The target is large ribosomal subunit protein eL31, from jawed vertebrates: MAPTKKGGEKKKGRSAINEVVTREYTINVHKRIHGVGFKRRAPRALKEIRKFAMKEMGTPDVRIDTRLNKAVWAKGIRNVPYRIRVRLSRKRNEDEDSPNKLYTLVTYVPVTTFKGLQTVNVDEN

The starting binder is a nanobody of 114 residues, numbered sequentially along the chain: QVQLQESGGGLVQAGGSLRLSCAASGSIFSLDFMGWYRQAPGKQREFVAISVLENTDYAGSVKGRFTISRDNAKNTVYLQMNSLEPEDTAVYYCNVDTGRRDYWGQGTQVTVSA

Predicted structure:
Amino acid sequence: MAPTKKGGEKKKGRSAINEVVTREYTINVHKRIHGVGFKRRAPRALKEIRKFAMKEMGTPDVRIDTRLNKAVWAKGIRNVPYRIRVRLSRKRNEDEDSPNKLYTLVTYVPVTTFKGLQTVNVDEN
Amino acid sequence: QVQLQESGGGLVQAGGSLRLSCAASGSIFSLDFMGWYRQAPGKQREFVAISVLENTDYAGSVKGRFTISRDNAKNTVYLQMNSLEPEDTAVYYCNVDTGRRDYWGQGTQVTVSA
């Protein structure tokens, strides 16, 4: 008997309910851009944030909020935050003709400390 | 599935201006990560300008003379080139990063005569 098998519980939600989710993450930007040249780090950081969101939420359509972009660029193109707190919201695409029914919005969560912050689900749309 | 078409190159005298266009097509296209690069004969391709969401950056040699912009309704990005110098002579390439792949246009020739 496989103790990790829980038939049906992995798929118990309706697709609409289970497909819409919001989670907060702390992204280690420095680790993700390590080894990249010293120029234009802010664009690379945003590419890595987009890549993180694509992986975590499973959507190819990732939209970065303006405030997150401003936070990454705040100290210029070369001085990016070491860590950044983000909220990933997987939402239903209202374009009924789109081949992708879901997208992920990445928003900025301003924090004064990263101590004790963990990945959490957020109960708002 | 993203296709990029540059246009607007040509021959211009020093001190002149050109506007390059890069028209993008494709069903999943995103203009959020776009750039312009150039390659002069016998040299390596070099960075010219980048547009990432609301932010732009430029190579030092073109800063103050070149402006990157875009028209989302036309899926087109532009490079306005003012005060052109002979050293700006190159093939100019448009680039789009969609998160999964980089796409490049075929390039447009800009020639600046003394």
């Amino acid at each position: 008997m496989a103790p990790t098998k829980k038939g049906g519980e992995k798929k118990k939600g309706r697709s609409a309910i289970n497909e819409v989710v919001t989670r907060e993450y702390t992204i280690n930007v420095h680790k993700r851009i390590h080894g990249v040249g010293f120029k234009r780090r802010a664009p690379r950081a945003l590419k890595e944030i987009r890549k993180f969101a694509m992986k975590e939420m499973g959507t190819p359509d990732v939209r970065i909020d303006t405030r997150l972009n401003k936070a990454v660029w705040a100290k210029g193109i070369r001085n990016v935050p070491y860590r950044i707190r983000v909220r990933l919201s997987r939402k239903r695409n209202e374009d009924e003709d789109s081949p992708n029914k879901l997208y992920t919005l990445v928003t900025y969560v301003p924090v004064t400390t990263f101590k004790g912050l963990q990945t959490v689900n957020v109960d708002e749309n | 599935q993203v296709q990029l078409q540059e246009s607007g190159g040509g021959l211009v005298q020093a001190g002149g201006s050109l506007r390059l266009s890069c028209a993008a097509s494709g069903s999943i296209f995103s203009l959020d990560f776009m750039g312009w690069y150039r390659q002069a004969p016998g040299k390596q391709r070099e960075f010219v300008a980048i547009s990432v969401l609301e932010n732009t950056d430029y190579a030092g040699s073109v800063k103050g003379r070149f402006t990157i912009s875009r028209d989302n309704a036309k899926n087109t990005v532009y490079l306005q080139m003012n005060s052109l110098e002979p050293e700006d002579t190159a093939v100019y390439y448009c680039n789009v990063d969609t998160g999964r792949r980089d796409y490049w246009g075929q390039g447009t020739q800009v020639t600046v005569s003394a």

The site on the target is largely helical. One stretch presents Pro43 and Leu46 beside the basic Lys47 and Arg50, and another presents Thr66, Asn69, Lys70 and Trp73. Strand residues Asp61, Val62 and Ile64 and loop residues Arg40, Pro60 and Ile77 complete the surface. Every structure and outcome here is computed, and no binding has been measured. Each step mutates the incumbent, the best design so far.

## Step 1: L53S, E54Q and D97Q

The model suggests that L53S, E54Q and D97Q together leave affinity far lower than before. In the incumbent, Leu53 rests against the target's Ile64 and Asn69, Glu54 hydrogen-bonds to its Thr66, and Asp97 forms salt bridges with its Lys47 and Arg50. The variant gives up a hydrophobic side chain and two negative charges, and cannot be placed reliably. No single mutation can be blamed.

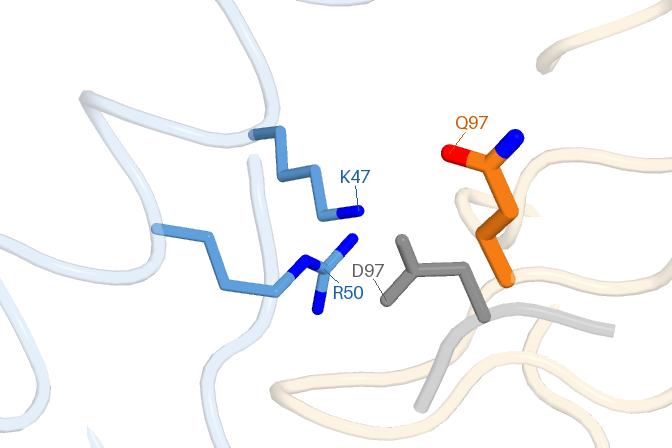
D97Q beside the target's Lys47 and Arg50, with the old side chain gray, the new one orange and target residues blue. Here and below, any dashes link polar atoms that lie close in one sampled model; the text counts only contacts that most of the models share.

## Step 2: L53I

Under L53I, predicted affinity barely moves. Isoleucine, an isomer of leucine, meets the same target residues, Ile64 and Asn69. The binder's neighbouring Glu54 loses touch with the target's Thr66, at little apparent cost. The incumbent keeps Leu53.

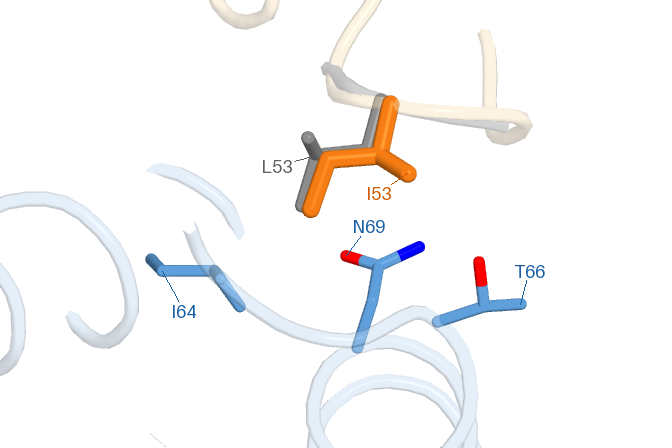
L53I with the target's Ile64, Thr66 and Asn69.

## Step 3: F33E, E54L and D97Q

Following F33E, E54L and D97Q, the complex shows severely impaired binding in the model, with no dependable pose. The ring of Phe33 in CDR1 had covered the target's Leu46, Lys47 and Arg50, and glutamate offers far less nonpolar surface. The other mutations remove the carboxylates facing Thr66 and the two basic residues. Any of the three may be responsible.

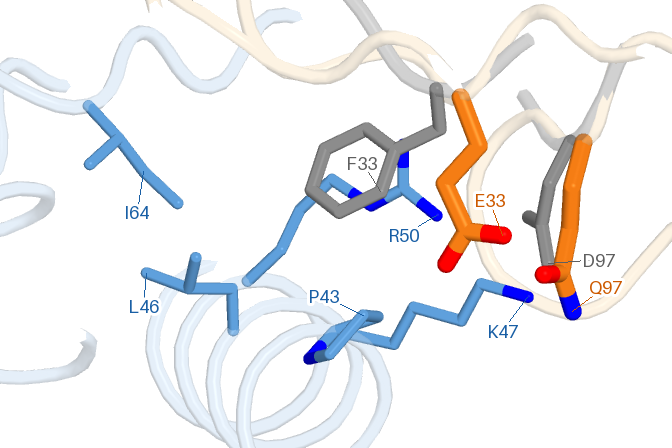
F33E and D97Q laid onto the incumbent's pose, near the target's Pro43, Leu46, Lys47, Arg50 and Ile64.

## Step 4: V52S

The model suggests that V52S leaves affinity much lower. Val52 in CDR2 sits against the target's Pro43 and Leu46, neither of which offers a side-chain partner for a hydroxyl. Serine is smaller and polar, and probably fills this spot poorly; the variant has no settled position on the target.

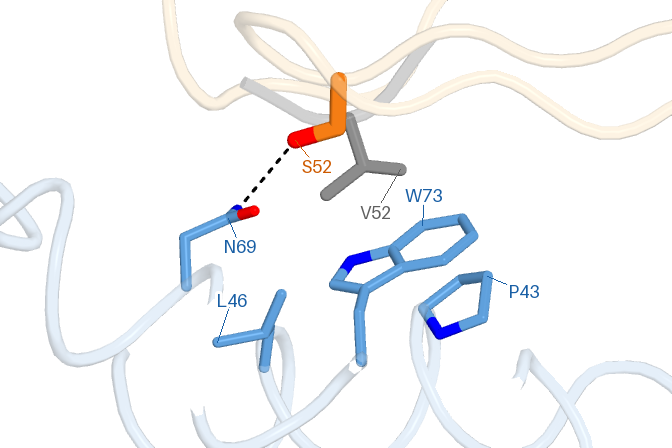
V52S with the target's Pro43, Leu46, Asn69 and Trp73.

## Step 5: L53A

Under L53A, computed affinity moves sharply downward, and the pose becomes uncertain. Alanine removes the three carbons with which leucine reaches toward the target's Ile64 and Asn69. Since isoleucine is tolerated, the position seems to need aliphatic bulk more than leucine's exact shape.

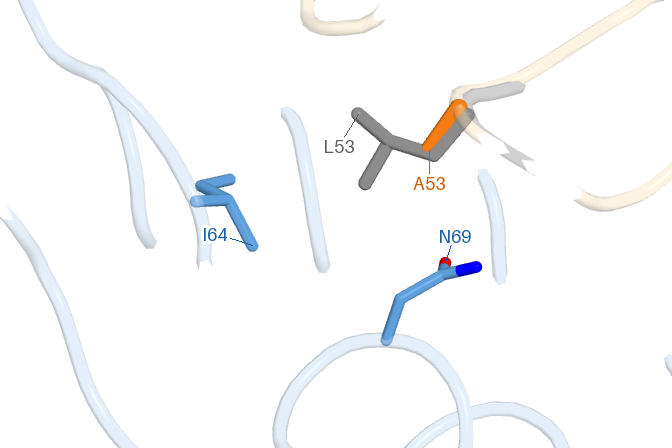
L53A laid onto the incumbent's pose, beside the target's Ile64 and Asn69.

## Step 6: F33E, I50L and V52F

Following F33E, I50L and V52F, predicted binding is heavily impaired. The binder's Phe33, Ile50 and Val52 jointly cover the target's Pro43 and Leu46. Adding a charge, shifting a branch and inserting a ring remodels this whole patch, and no convincing complex emerges. The separate effects are unknown.

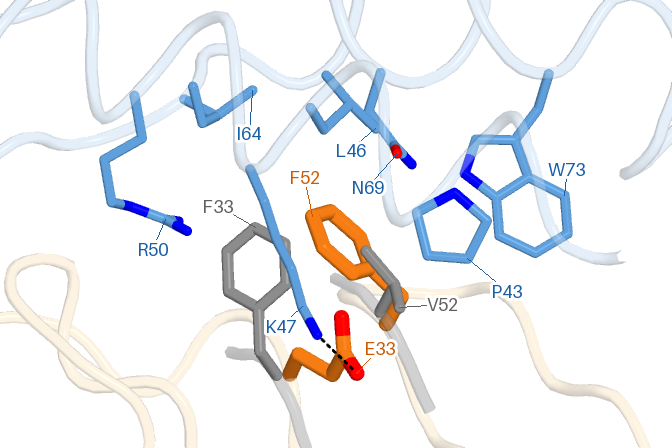
V52F and F33E with the target's Pro43, Leu46, Lys47, Arg50, Ile64, Asn69 and Trp73.

## Step 7: G99R

The model suggests that G99R leaves affinity far below the incumbent's. Gly99 in CDR3 only grazes the target's Arg50 and Met54, yet the variant cannot be docked with any certainty. Arginine may crowd this spot, repel Arg50 or disturb a backbone shape that depends on glycine.

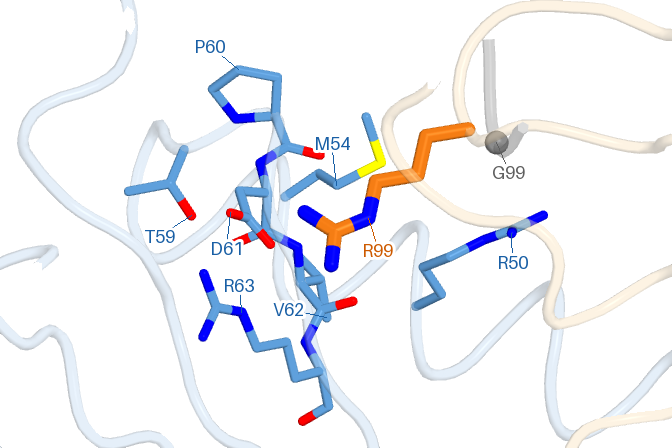
G99R laid onto the incumbent's pose, near the target's Arg50, Met54 and residues Thr59 through Arg63.

## Step 8: N55M

Under N55M, predicted affinity moves upward. Asn55 in CDR2 had hydrogen-bonded to the target's Asn69 and touched Trp73. Methionine gives up that bond but keeps the Trp73 contact, where its flexible, nonpolar chain plausibly suits the indole ring better.

The neighbours adjust too. The backbone of the binder's Val52 now bonds to Asn69, and Glu54 exchanges its hydrogen bond to the target's Thr66 for contact with Lys70. This variant becomes the incumbent.

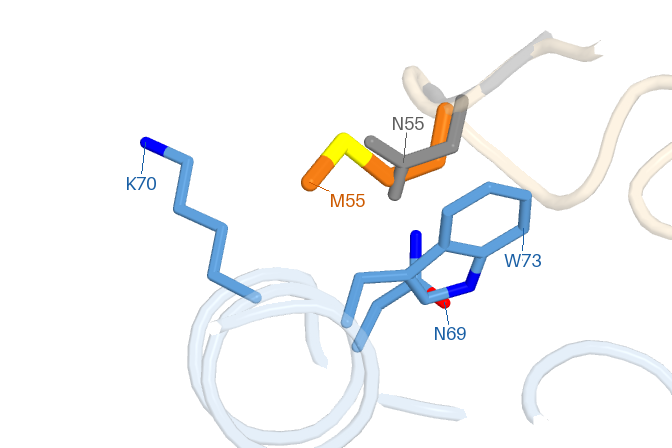
N55M with the target's Asn69, Lys70 and Trp73.

## Step 9: F29I, E54D and T98S

Following F29I, E54D and T98S, the modelled complex shows improved binding. Ile29 lies against the target's Pro60 and Asp61, as phenylalanine did. Ser98 still brushes Arg50, though it no longer reaches Pro60. Asp54, one carbon shorter than glutamate, retains the contacts with the target's Thr66 and Lys70 and a hydrogen bond to Asn69, and adds a salt bridge to Lys70.

That bridge is an attractive explanation, but the mutations are not tested separately. All three are carried forward.

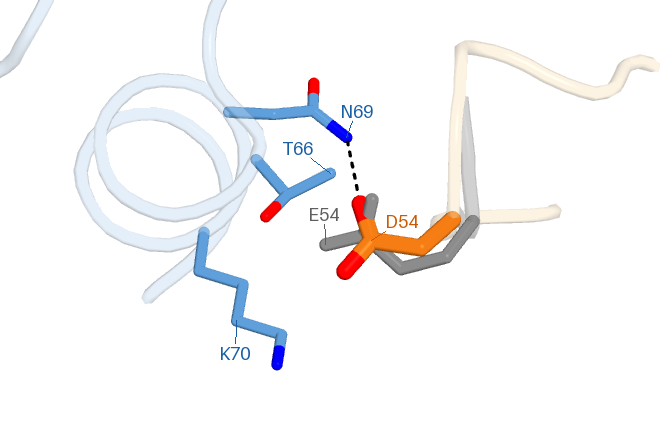
E54D with the target's Thr66, Asn69 and Lys70.

## Step 10: D97G

The model suggests that D97G leaves affinity much lower, with no trustworthy pose. Glycine deletes the carboxylate that pairs with the target's Lys47 and Arg50, and may also loosen CDR3. Together with the poor results for variants containing D97Q, this points to a need for negative charge here.

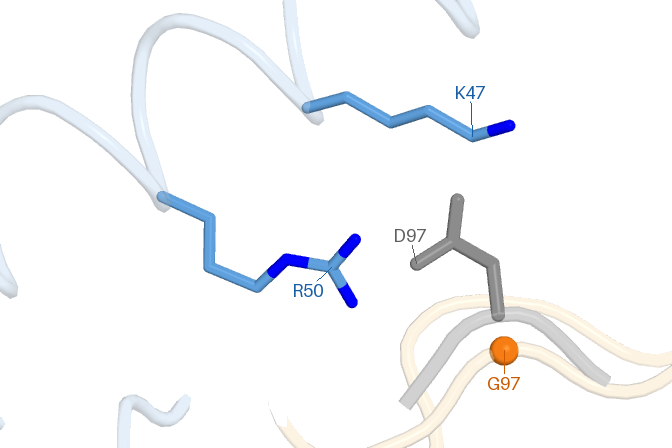
D97G laid onto the incumbent's pose, beside the target's Lys47 and Arg50.

## Step 11: S98A

Under S98A, computed affinity rises. Ser98 had only skimmed the target's Arg50, and alanine makes no lasting contact at all. Arg50 also loses its contact with the binder's Phe33 and its hydrogen bond to the Asp97 backbone. The contacts do not explain the gain, which may come from the conformation of CDR3. Ala98 joins the incumbent.

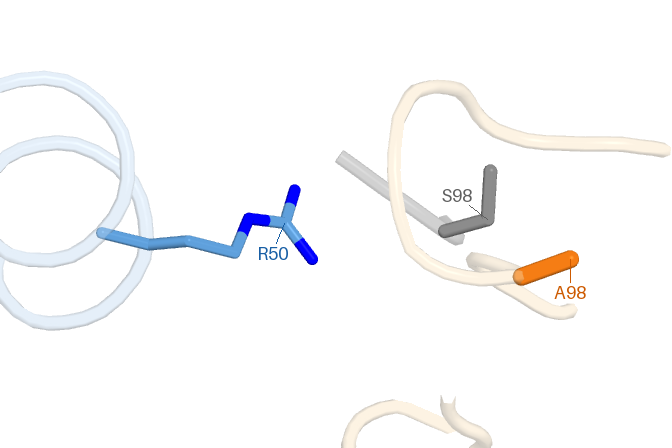
S98A beside the target's Arg50.

## Step 12: D102T

Following D102T, the complex shows impaired binding in the prediction. Asp102 in CDR3 lies at the edge of reach of the target's Lys47, and threonine makes no steady contact. The binder's Phe33 shifts from Pro43 toward Arg50 and Ile64, and the Asp97 backbone regains its bond to Arg50. Despite these additions, losing a negative charge near a basic surface may be the larger effect. Asp102 stays.

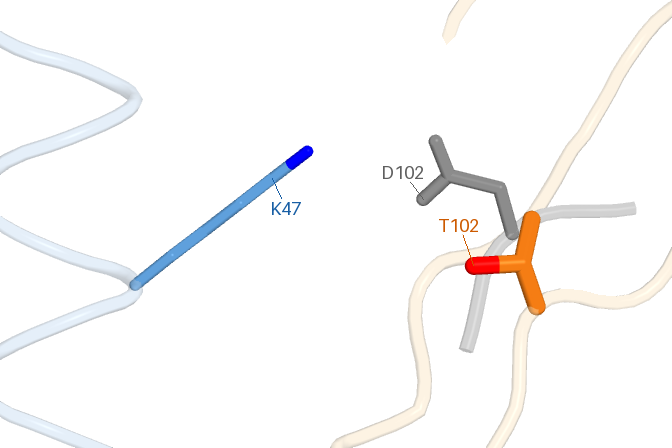
D102T beside the target's Lys47.

## Step 13: F33Y, V52L and D97Q

The model suggests that F33Y, V52L and D97Q leave affinity far lower, and it finds no reliable placement. Tyrosine adds a hydroxyl to the ring that meets the target's Pro43, Leu46 and Lys47. Leucine enlarges a side chain now lodged against Pro43 and Trp73, and glutamine cannot form the salt bridges of Asp97. The lost charge might suffice, so the other two mutations cannot be judged.

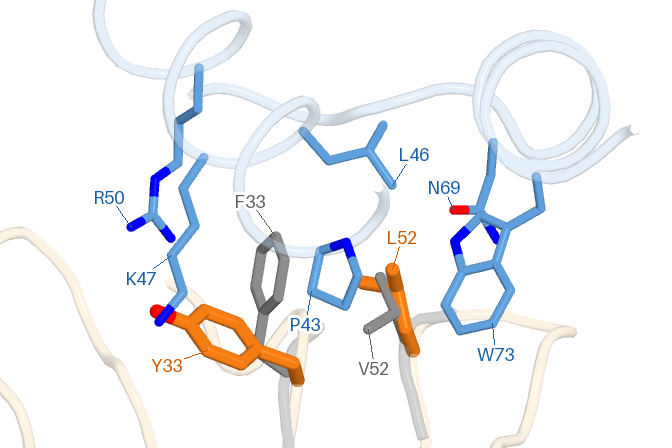
F33Y and V52L laid onto the incumbent's pose, near the target's Pro43, Leu46, Lys47, Arg50, Asn69 and Trp73.

## Step 14: L53Y

Under L53Y, predicted affinity falls steeply. Tyrosine still touches the target's Ile64 and Asn69, but the binder's Asp54 no longer nestles against Thr66 and Lys70, and Phe33 slides from Pro43 toward Arg50. The ring appears to displace its neighbours. Alanine thus seems too small here and tyrosine too large.

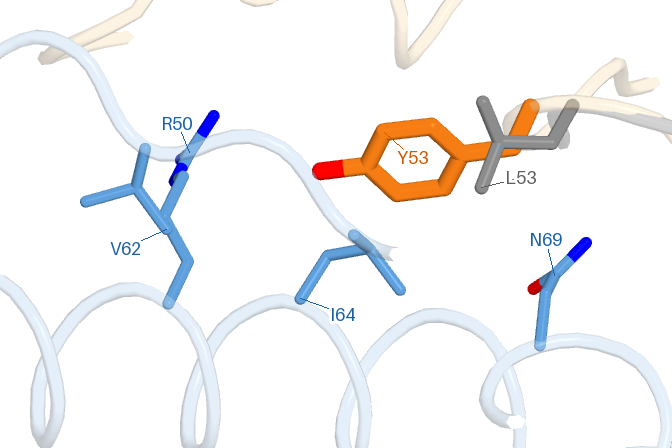
L53Y with the target's Arg50, Val62, Ile64 and Asn69.

## Step 15: D54G

Following D54G, modelled binding is greatly impaired. Glycine forfeits the contact with the target's Thr66, the hydrogen bond to Asn69 and the salt bridge to Lys70. The binder's Val52 also loses Trp73 and its backbone bond to Asn69, while it and Leu53 pick up Leu46. Asp54 therefore seems to help position CDR2 as well as supply a charge.

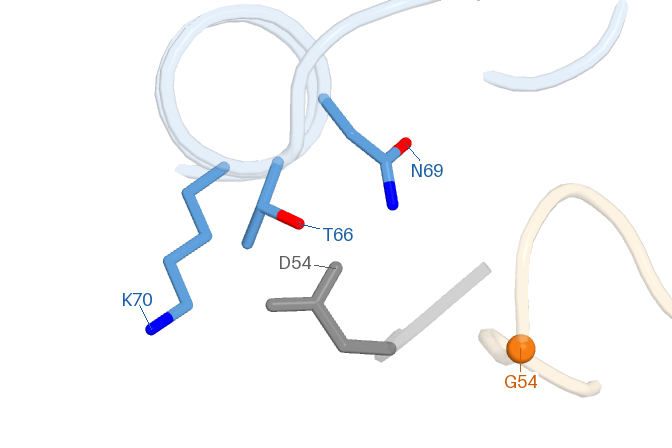
D54G with the target's Thr66, Asn69 and Lys70.

## Step 16: V52I

The model suggests that V52I leaves affinity far lower. Isoleucine keeps valine's contacts with the target's Pro43, Trp73 and Asn69, and even adds Leu46. However, the binder's Phe33 moves off Pro43 toward Arg50 and Ile64, and Asp54 sits less snugly against Lys70. One extra carbon may overfill the space. With serine also disfavored, the fit appears to depend closely on size and nonpolar character.

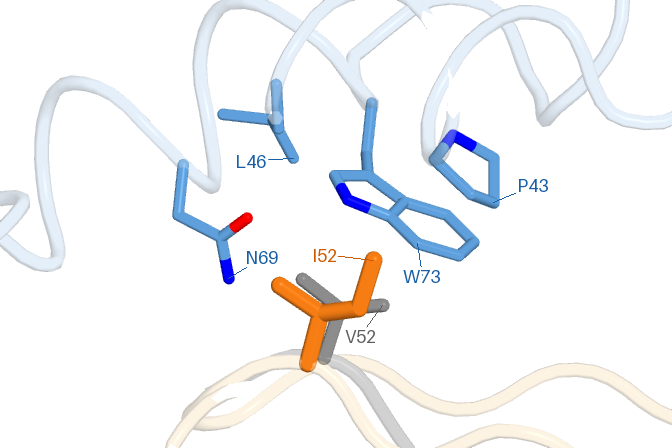
V52I with the target's Pro43, Leu46, Asn69 and Trp73.

## Step 17: I50V, V52I and D54E

Under I50V, V52I and D54E, expected affinity drops sharply. The shorter Val50 no longer holds the target's Pro43, and Ile52 again adds Leu46. Glu54 keeps the hydrogen bond to Asn69 but loses Thr66 and the Lys70 salt bridge, while the binder's Met55 picks up contact with Lys70. V52I alone is already very costly, so the share of the other two is unclear. The incumbent stands.

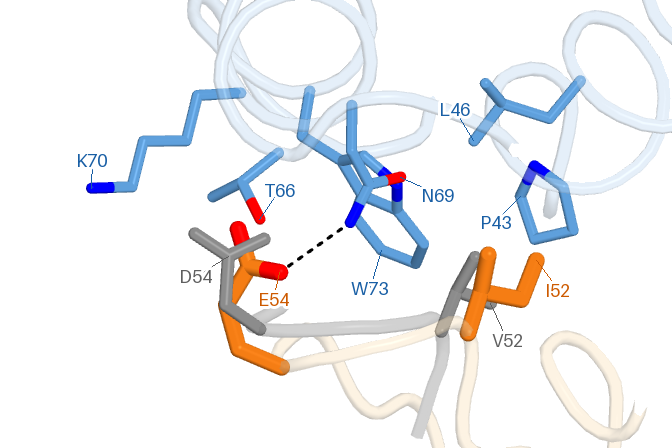
V52I and D54E with the target's Pro43, Leu46, Thr66, Asn69, Lys70 and Trp73.

## The final design and its site

The best design is the incumbent from step 11, which differs from the start by F29I, E54D, N55M and T98A: QVQLQESGGGLVQAGGSLRLSCAASGSIISLDFMGWYRQAPGKQREFVAISVLDMTDYAGSVKGRFTISRDNAKNTVYLQMNSLEPEDTAVYYCNVDAGRRDYWGQGTQVTVSA

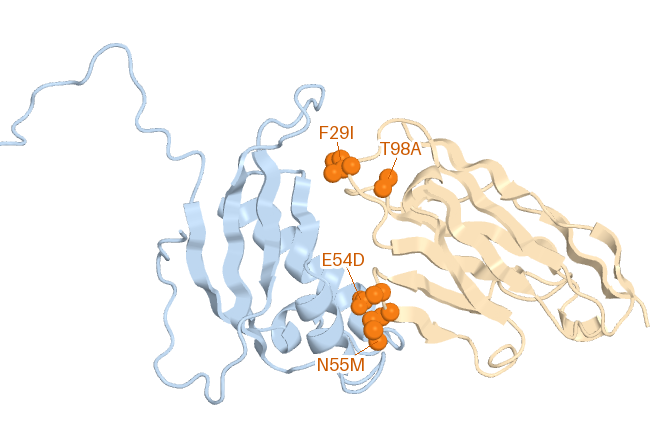
The whole final complex, with the target pale blue, the binder pale orange and the side chains that differ from the start as orange spheres.

It is predicted to bind far better than the start, with a confidently modelled interface. The predictions favor a closely fitted nonpolar centre: valine at binder position 52 against the target's Pro43 and Trp73, leucine or isoleucine at 53 against Ile64 and Asn69, and methionine at 55 on Trp73. The binder's Phe33 and Ile50 complete the cover over Pro43, though neither is tested alone. At the margins, its Ile29, Phe47 and Asp57 meet the target's Pro60, Arg40 and Ile77, respectively.

Around this centre, the predictions favor acidic side chains facing the target's basic ones: Asp54 for Lys70, Asp97 for Lys47 and Arg50, and Asp102 near Lys47. In CDR3 they prefer alanine to serine at 98, and glycine to arginine at 99, where the final backbone hydrogen-bonds to Arg50. They disfavor removing those acids, shrinking or enlarging the side chains at 52 and 53, and bringing a bulky positive residue close to the target's Arg50.